The target was a winged helix-turn-helix DNA-binding protein from Halobacteria, or possibly one domain of it.

Target sequence: MDQTTTIKTSRISIELRDVDEEILWLLLEGRCTPRYLAGEIGVVQQYISQRLSRLVENDVVTKVDRGLYELPDEYRQEVTADE

Starting binder, a 94-residue miniprotein: SEEEEEEFLSSEEIAEAFRRVLELMEELRRMIEEGALASEEGREEFRRLLRETHRLLRRLMRKIPPSREEARRRIRELGRQSIRYLFIFMAAQQ

Modelled complex:
């Protein structure tokens, strides 16, 4: 059963699906393409692209170029500040 | 720069690292339930534990042999949970 997690902030009001959390977890390691994410997660690329669009609209993912996505620095810094 | 010259963790080392991550995850959950995120002090401690949790998960991701599919799947599950805690923390920063 696919269960959603609702996240509420004053800036962000988005219902995260399991696939969204997988995307965000993979983006912590670096920039990713939809093709890479689809392969790692095991879903069709079109679905990944749909979810990425939602995440970009909500400012939880940044599109840096055509087909290239990353986690915004403010989110990365909270869990990866040790470099 | 190709070969990750770091040796893979043994089965015992993997189990210990998972145990440590689970302890951290339980503490994070307790802090949320106890309302610790309402204070600056609690948010600072939560951030510290969350950073440690993520660092350990990244280390596990790098040092678990690719053939250990169950362990890698478990890391991804815990990674998803760490994302939830990150967003809960970001919301509390408001």
């Amino acid at each position: 059963m696919d269960q959603t997690t609702t996240i509420k902030t004053s800036r962000i009001s988005i219902e995260l699906r399991d696939v969204d959390e997988e995307i965000l977890w993979l983006l912590l390691e670096g920039r990713c393409t939809p093709r890479y994410l689809a392969g790692e997660i095991g879903v069709v690329q079109q679905y990944i692209s749909q979810r990425l669009s939602r995440l970009v609209e909500n400012d939880v993912v940044t599109k840096v170029d055509r087909g290239l996505y990353e986690l915004p620095d403010e989110y990365r810094q909270e869990v990866t500040a040790d470099e | 720069s190709e070969e990750e010259e770091e040796e893979f963790l043994s089965s015992e080392e993997i189990a210990e690292a998972f145990r440590r991550v689970l302890e951290l995850m339980e503490e994070l959950r307790r802090m949320i339930e106890e309302g610790a995120l309402a204070s600056e002090e609690g948010r600072e401690e939560f951030r510290r534990l969350l950073r440690e949790t993520h660092r350990l998960l990244r280390r596990l991701m790098r040092k678990i042999p690719p053939s250990r599919e169950e362990a890698r799947r478990r890391i991804r599950e815990l990674g998803r949970q760490s994302i939830r805690y990150l967003f809960i923390f970001m919301a509390a920063q408001q």

Every structure and binding effect described here was computed, and none was measured.

## Variant 1: positions 50 and 76

The starting binder served as the first parent, the design to beat. It was changed from L to Y at position 50 and R to S at position 76. L50, on helix 2, had rested against target V79. R76, on helix 3, had formed a salt bridge with target E22 and a hydrogen bond to the backbone of target E40.

The pair left predicted binding about unchanged, and the parent stayed. Y50 still met V79, while S76 made no lasting contact. Binder R80, already paired with E22, now also reached target D18 and may have covered for the missing arginine.

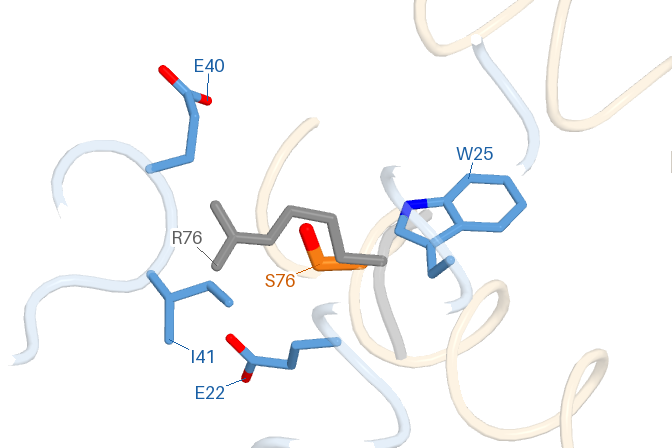
R to S at position 76 near target E22, W25 and E40, with the old side chain gray, the new one orange and the target's residues blue. Only one of the repeated predictions is pictured each time, with dashes for its possible hydrogen bonds; the discussion ignores those that don't recur across predictions.

## Variant 2: positions 75 and 89

Helix 3 took two changes, I to V at position 75 and F to L at position 89. I75 had grazed target W25, and F89 had lain against target E78.

The result was predicted to bind more tightly and became the parent. Both new residues only brushed the target. Binder M61 settled against target W25 and E29, while binder L86 lost target V79. Smaller side chains may have let the helices seat differently, though neither change was tested alone.

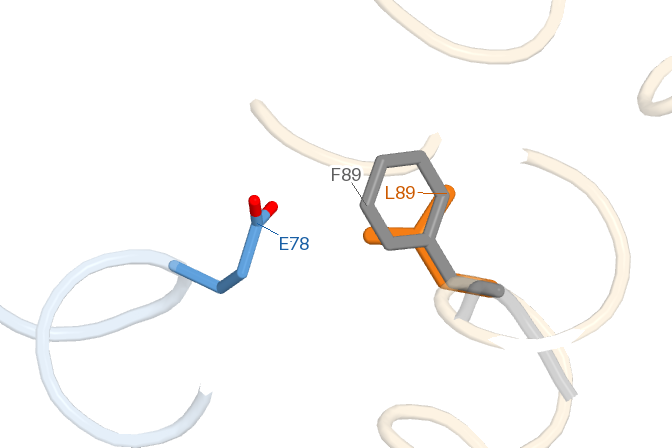
F to L at position 89, beside target E78.

## Variant 3: positions 61 and 76

Next came M to K at position 61 and R to H at position 76. M61 had touched target W25 and E29, and R76 had bonded to target E22 and E40.

Scoring suggested essentially unchanged binding, so neither was kept. K61 gave up W25 and formed a salt bridge with E29, while binder R58 lost its own. H76 hydrogen-bonded to E22 and touched W25. One salt bridge to E29 had apparently just replaced another.

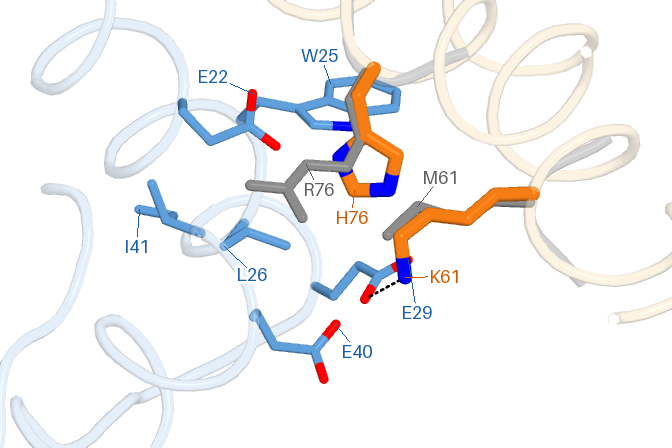
R to H at position 76 and M to K at position 61, with target E22, W25, E29 and E40.

## Variant 4: position 51

The single change was R to Q at position 51, on helix 2. R51 had hydrogen-bonded to the backbone of target Q77 and E78 and leaned on E78 and V79.

Predicted binding hardly moved, and the parent stood. Q51 kept the E78 backbone bond and the V79 contact. A neutral amide can also donate a hydrogen bond, which probably made the charge dispensable here.

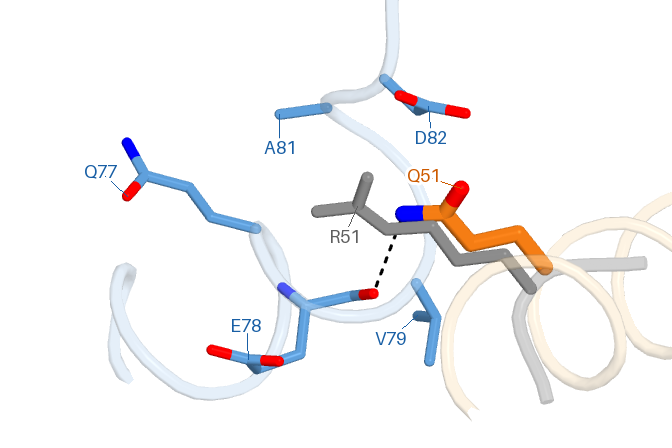
R to Q at position 51, with target Q77, E78 and V79.

## Variant 5: positions 86 and 89

This variant changed L to K at both position 86 and position 89. L86 had sat against target E78, which L89 only skimmed.

It was predicted to bind far more loosely and was dropped. Both lysines formed salt bridges with E78, and K86 touched target Y75, but binder L50 and R51 lost contacts. Charged groups are costly to pull out of water, and the salt bridges may not have repaid that cost beside a partly hydrophobic patch.

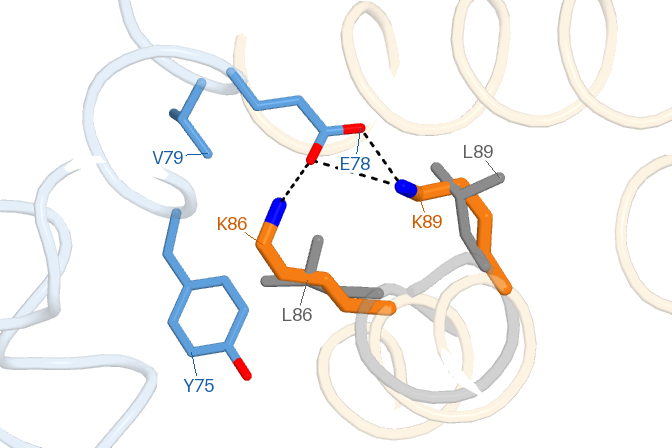
L to K at positions 86 and 89, with target Y75, E78 and V79.

## Variant 6: positions 89 and 93

The changes were L to W at position 89 and Q to R at position 93. Both old residues had been in only faint contact with target E78.

Scoring suggested poorer binding, and the parent was retained. W89 lay against E78 and R93 formed a salt bridge with it. Binder L86, however, shifted from E78 to V79, L50 lost V79, and R58 lost its salt bridge to target E29. Added bulk around E78 may have unsettled the wider fit.

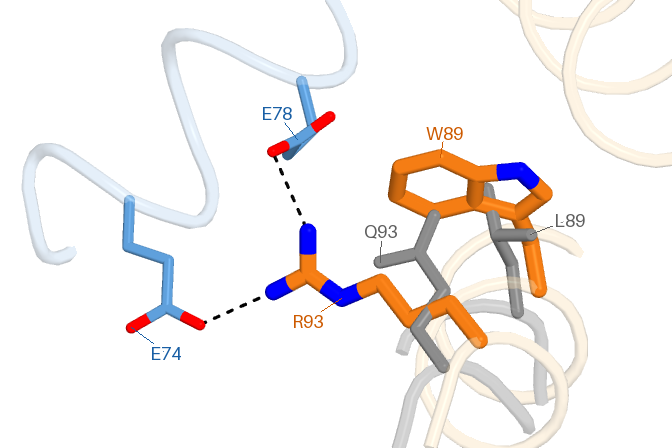
L to W at position 89 and Q to R at position 93, near target E74 and E78.

## Variant 7: positions 47 and 51

On helix 2, R went to E at position 47 and R to Y at position 51. R47 had formed a salt bridge with target E78, and R51 had held the backbone of target Q77 and E78.

The pair sharply weakened predicted binding and was discarded. E47 found no stable partner, and Y51 touched Q77 without the backbone bonds. Binder L50 and H54 also came away from target V79. Repulsion between E47 and E78 was a plausible cause, though the tyrosine may have contributed.

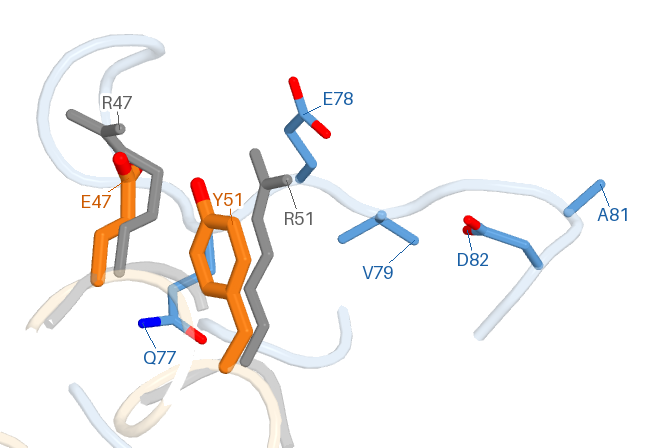
R to E at position 47 and R to Y at position 51, with target Q77, E78 and V79.

## Variant 8: positions 79 and 86

Here G went to N at position 79 and L to A at position 86. Binder G79 had just reached target W25, and L86 had rested on target E78.

The variant was predicted to be a much looser binder and was set aside. It could not be placed reliably on the target, so its contacts offered no explanation. Asparagine might have crowded W25, or alanine might have left a gap.

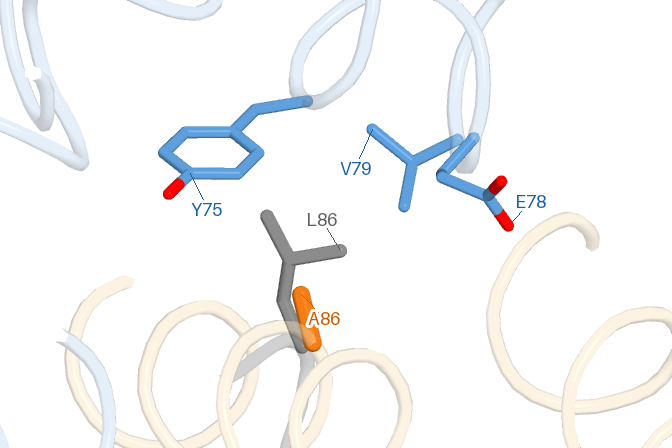
L to A at position 86 near target Y75, E78 and V79, with the variant laid onto the parent's pose.

## Variant 9: positions 83 and 89

This variant combined I to M at position 83 with L to R at position 89. Binder I83 had nestled among target L24, W25 and L28, while L89 had grazed target E78.

Scoring pointed to poorer binding, and neither change was carried forward. M83 kept L24 and W25 but lost L28, and R89 formed no salt bridge with E78. Branched isoleucine may have filled this hydrophobic patch better than flexible methionine, although the arginine could share the blame.

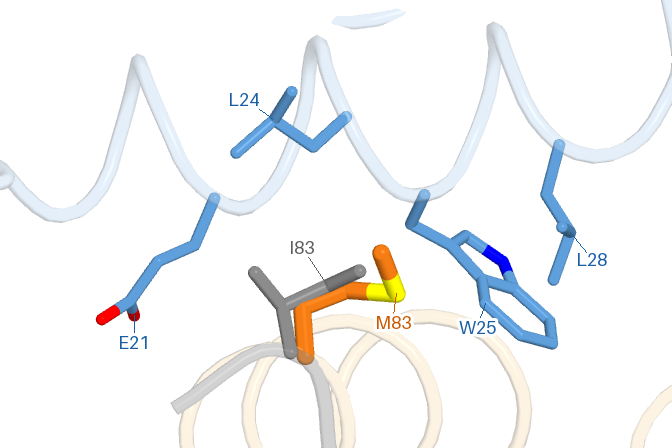
I to M at position 83, with target L24, W25 and L28.

## Variant 10: position 58

The lone change was R to M at position 58, on helix 2. R58 had formed salt bridges with target E29 and E83.

Predicted binding stayed about level, as did the choice of parent. M58 lay against target W25 and E29, so nonpolar contact seemed to make up for the lost charge pairing.

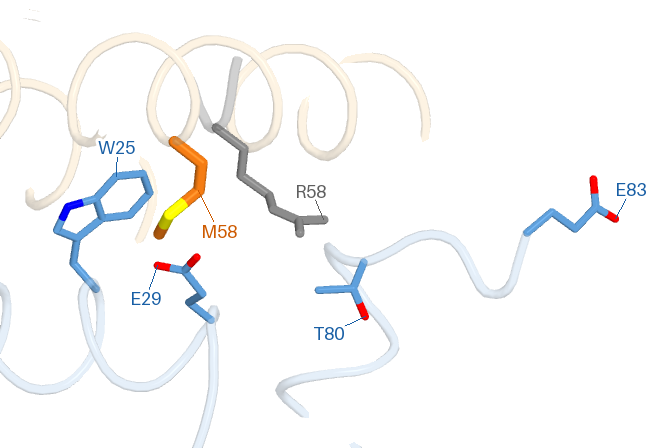
R to M at position 58, with target W25, E29 and E83.

## Variant 11: positions 47 and 94

R to E at position 47 returned, now with Q to E at position 94, the binder's last residue. R47 had paired with target E78, and Q94 had no persistent contact in this parent.

The result was predicted to bind far more loosely and was not kept. E94 hydrogen-bonded to the backbone of target S10, but E47 again had no partner. Binder L50 lost target V79, and R51 lost its backbone bonds. The echo of variant 7 cast suspicion on the charge reversal at 47, although it was never tested alone.

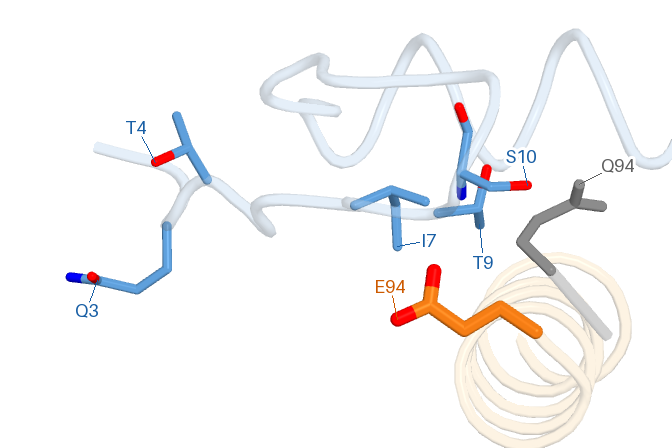
Q to E at position 94, near target I7, T9 and S10.

## Variant 12: positions 41 and 90

The changes were E to A at position 41 and M to I at position 90. E41, on helix 2, had made no steady contact, while M90, on helix 3, had touched target Y75 and E78.

Scoring suggested better binding, and this became the parent. A41 stayed off the interface, and I90 kept only Y75. Binder Q94 gained a backbone hydrogen bond to target S10, while F87 lost target L24. Compact isoleucine may have seated the helix end better, or removing a negative charge may have suited this acidic target.

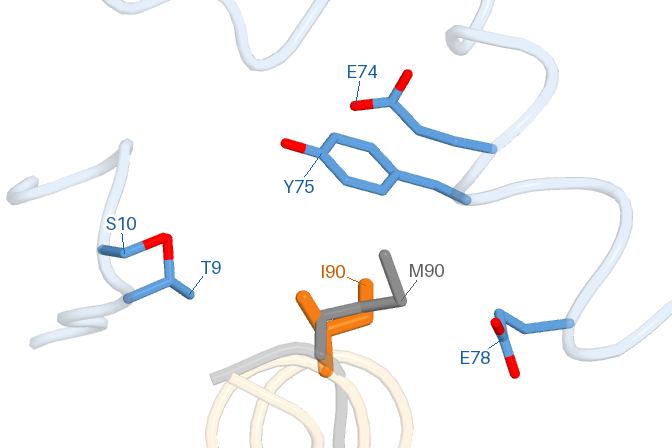
M to I at position 90, with target S10, Y75 and E78.

## Variant 13: positions 76 and 90

This variant changed R to N at position 76 and I to L at position 90. R76 had formed a salt bridge with target E22, and I90 had rested against target Y75.

Together they greatly weakened predicted binding, so the parent remained. N76 hydrogen-bonded to target W25, L90 touched Y75 and E78, and binder I83 and F87 gained contacts. None of this explained so large a drop. Earlier variants had tolerated losing R76, which hinted at side-chain shape at 90, but asparagine at 76 could not be ruled out.

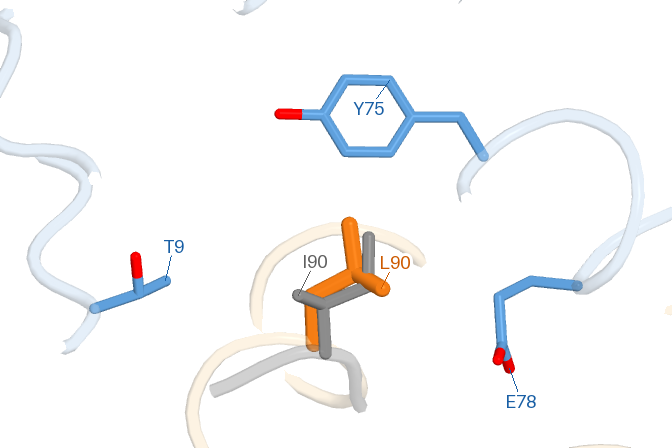
I to L at position 90, with target T9, Y75 and E78.

## Variant 14: position 82

The only change was S to V at position 82, on helix 3. S82 had made glancing contact with target W25.

The variant was predicted to be a tighter binder and became the parent. V82 pressed against W25, binder H54 gained a hydrogen bond to target E29, and R80 gained a salt bridge with target E21. The gain could be assigned to valine, whose methyl groups probably suited the tryptophan ring better than serine's hydroxyl.

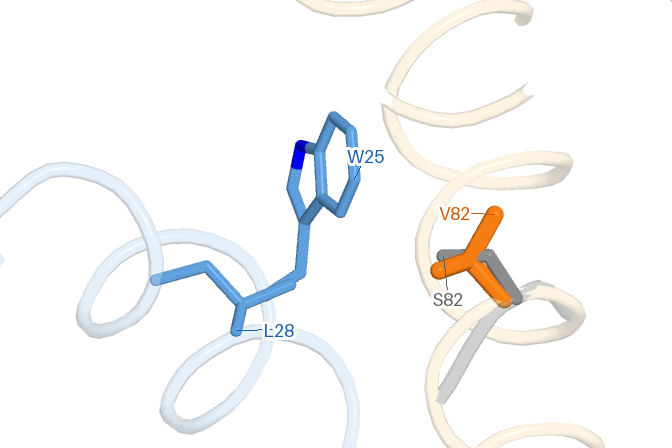
S to V at position 82, with target W25 and L28.

## Variant 15: position 54

Helix 2 was changed from H to N at position 54. H54 had touched target W25 and V79 and hydrogen-bonded to target E29.

Scoring suggested much the same binding, and histidine was kept. N54 hydrogen-bonded to W25 instead, and binder R58 and V75 also made contact with that residue. These gains around the tryptophan apparently balanced the losses.

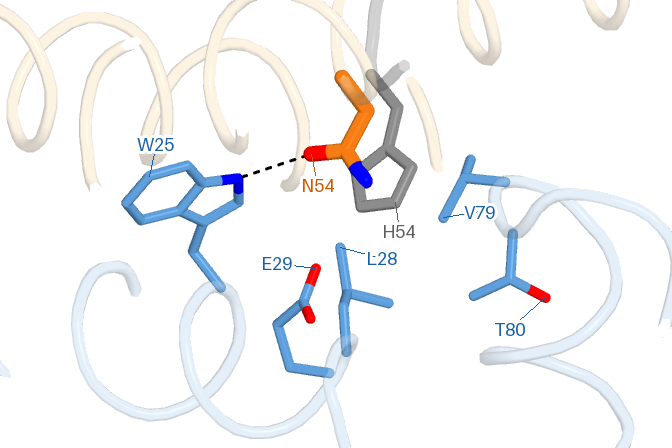
H to N at position 54, with target W25, E29 and V79.

## Variant 16: position 58

The change was R to H at position 58. R58 had lain against target E29 and formed a salt bridge with it.

Predicted binding was about unchanged, and the parent stayed. H58 still touched E29, now with a hydrogen bond. As with methionine earlier, this position did not appear to need a salt bridge.

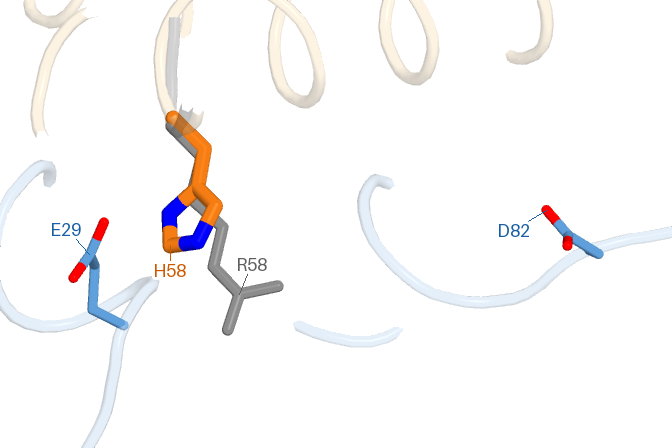
R to H at position 58, with target E29 and D82.

## The final design

The best design was variant 14, predicted to bind far better than the start and with a confidently modelled interface. It carried E to A at position 41, I to V at 75, S to V at 82, F to L at 89 and M to I at 90.

Final sequence: SEEEEEEFLSSEEIAEAFRRVLELMEELRRMIEEGALASEAGREEFRRLLRETHRLLRRLMRKIPPSREEARRRVRELGRQVIRYLFILIAAQQ

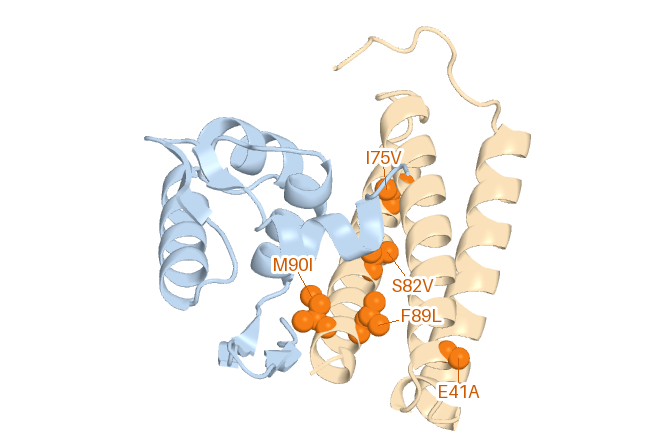
The final complex, with the target pale blue, the binder pale orange and the side chains that differ from the start as orange spheres.

## What the target wants

The predictions favored hydrophobic cover for target L24, W25 and L28, supplied by binder L57, M61, V82 and I83. Valine at 82 was the only improvement traced to a single change. Further along helix 3, the favored design placed F87 against target I7 and Y75, I90 against Y75, and leucines at 86 and 89 near E78. L50 covered target V79.

Around these contacts, the predictions favored positive charge facing the target's acids, with binder R47 at E78, R80 at E21 and E22, and R84 at E21, though the last two arginines were never varied. Glutamine could stand in as the hydrogen-bond donor at 51, and positions 54 and 58 also tolerated the substitutions tried.

The predictions disfavored variants with an acid at 47, lysine or alanine at 86, or a charged or bulky residue at 89. They also went against those with N79, M83, or N76 with L90. All of these came from paired changes, so individual blame remained uncertain. Extra salt bridges to target E78 never came with better predicted binding, while every improved variant introduced a compact hydrophobic side chain on helix 3.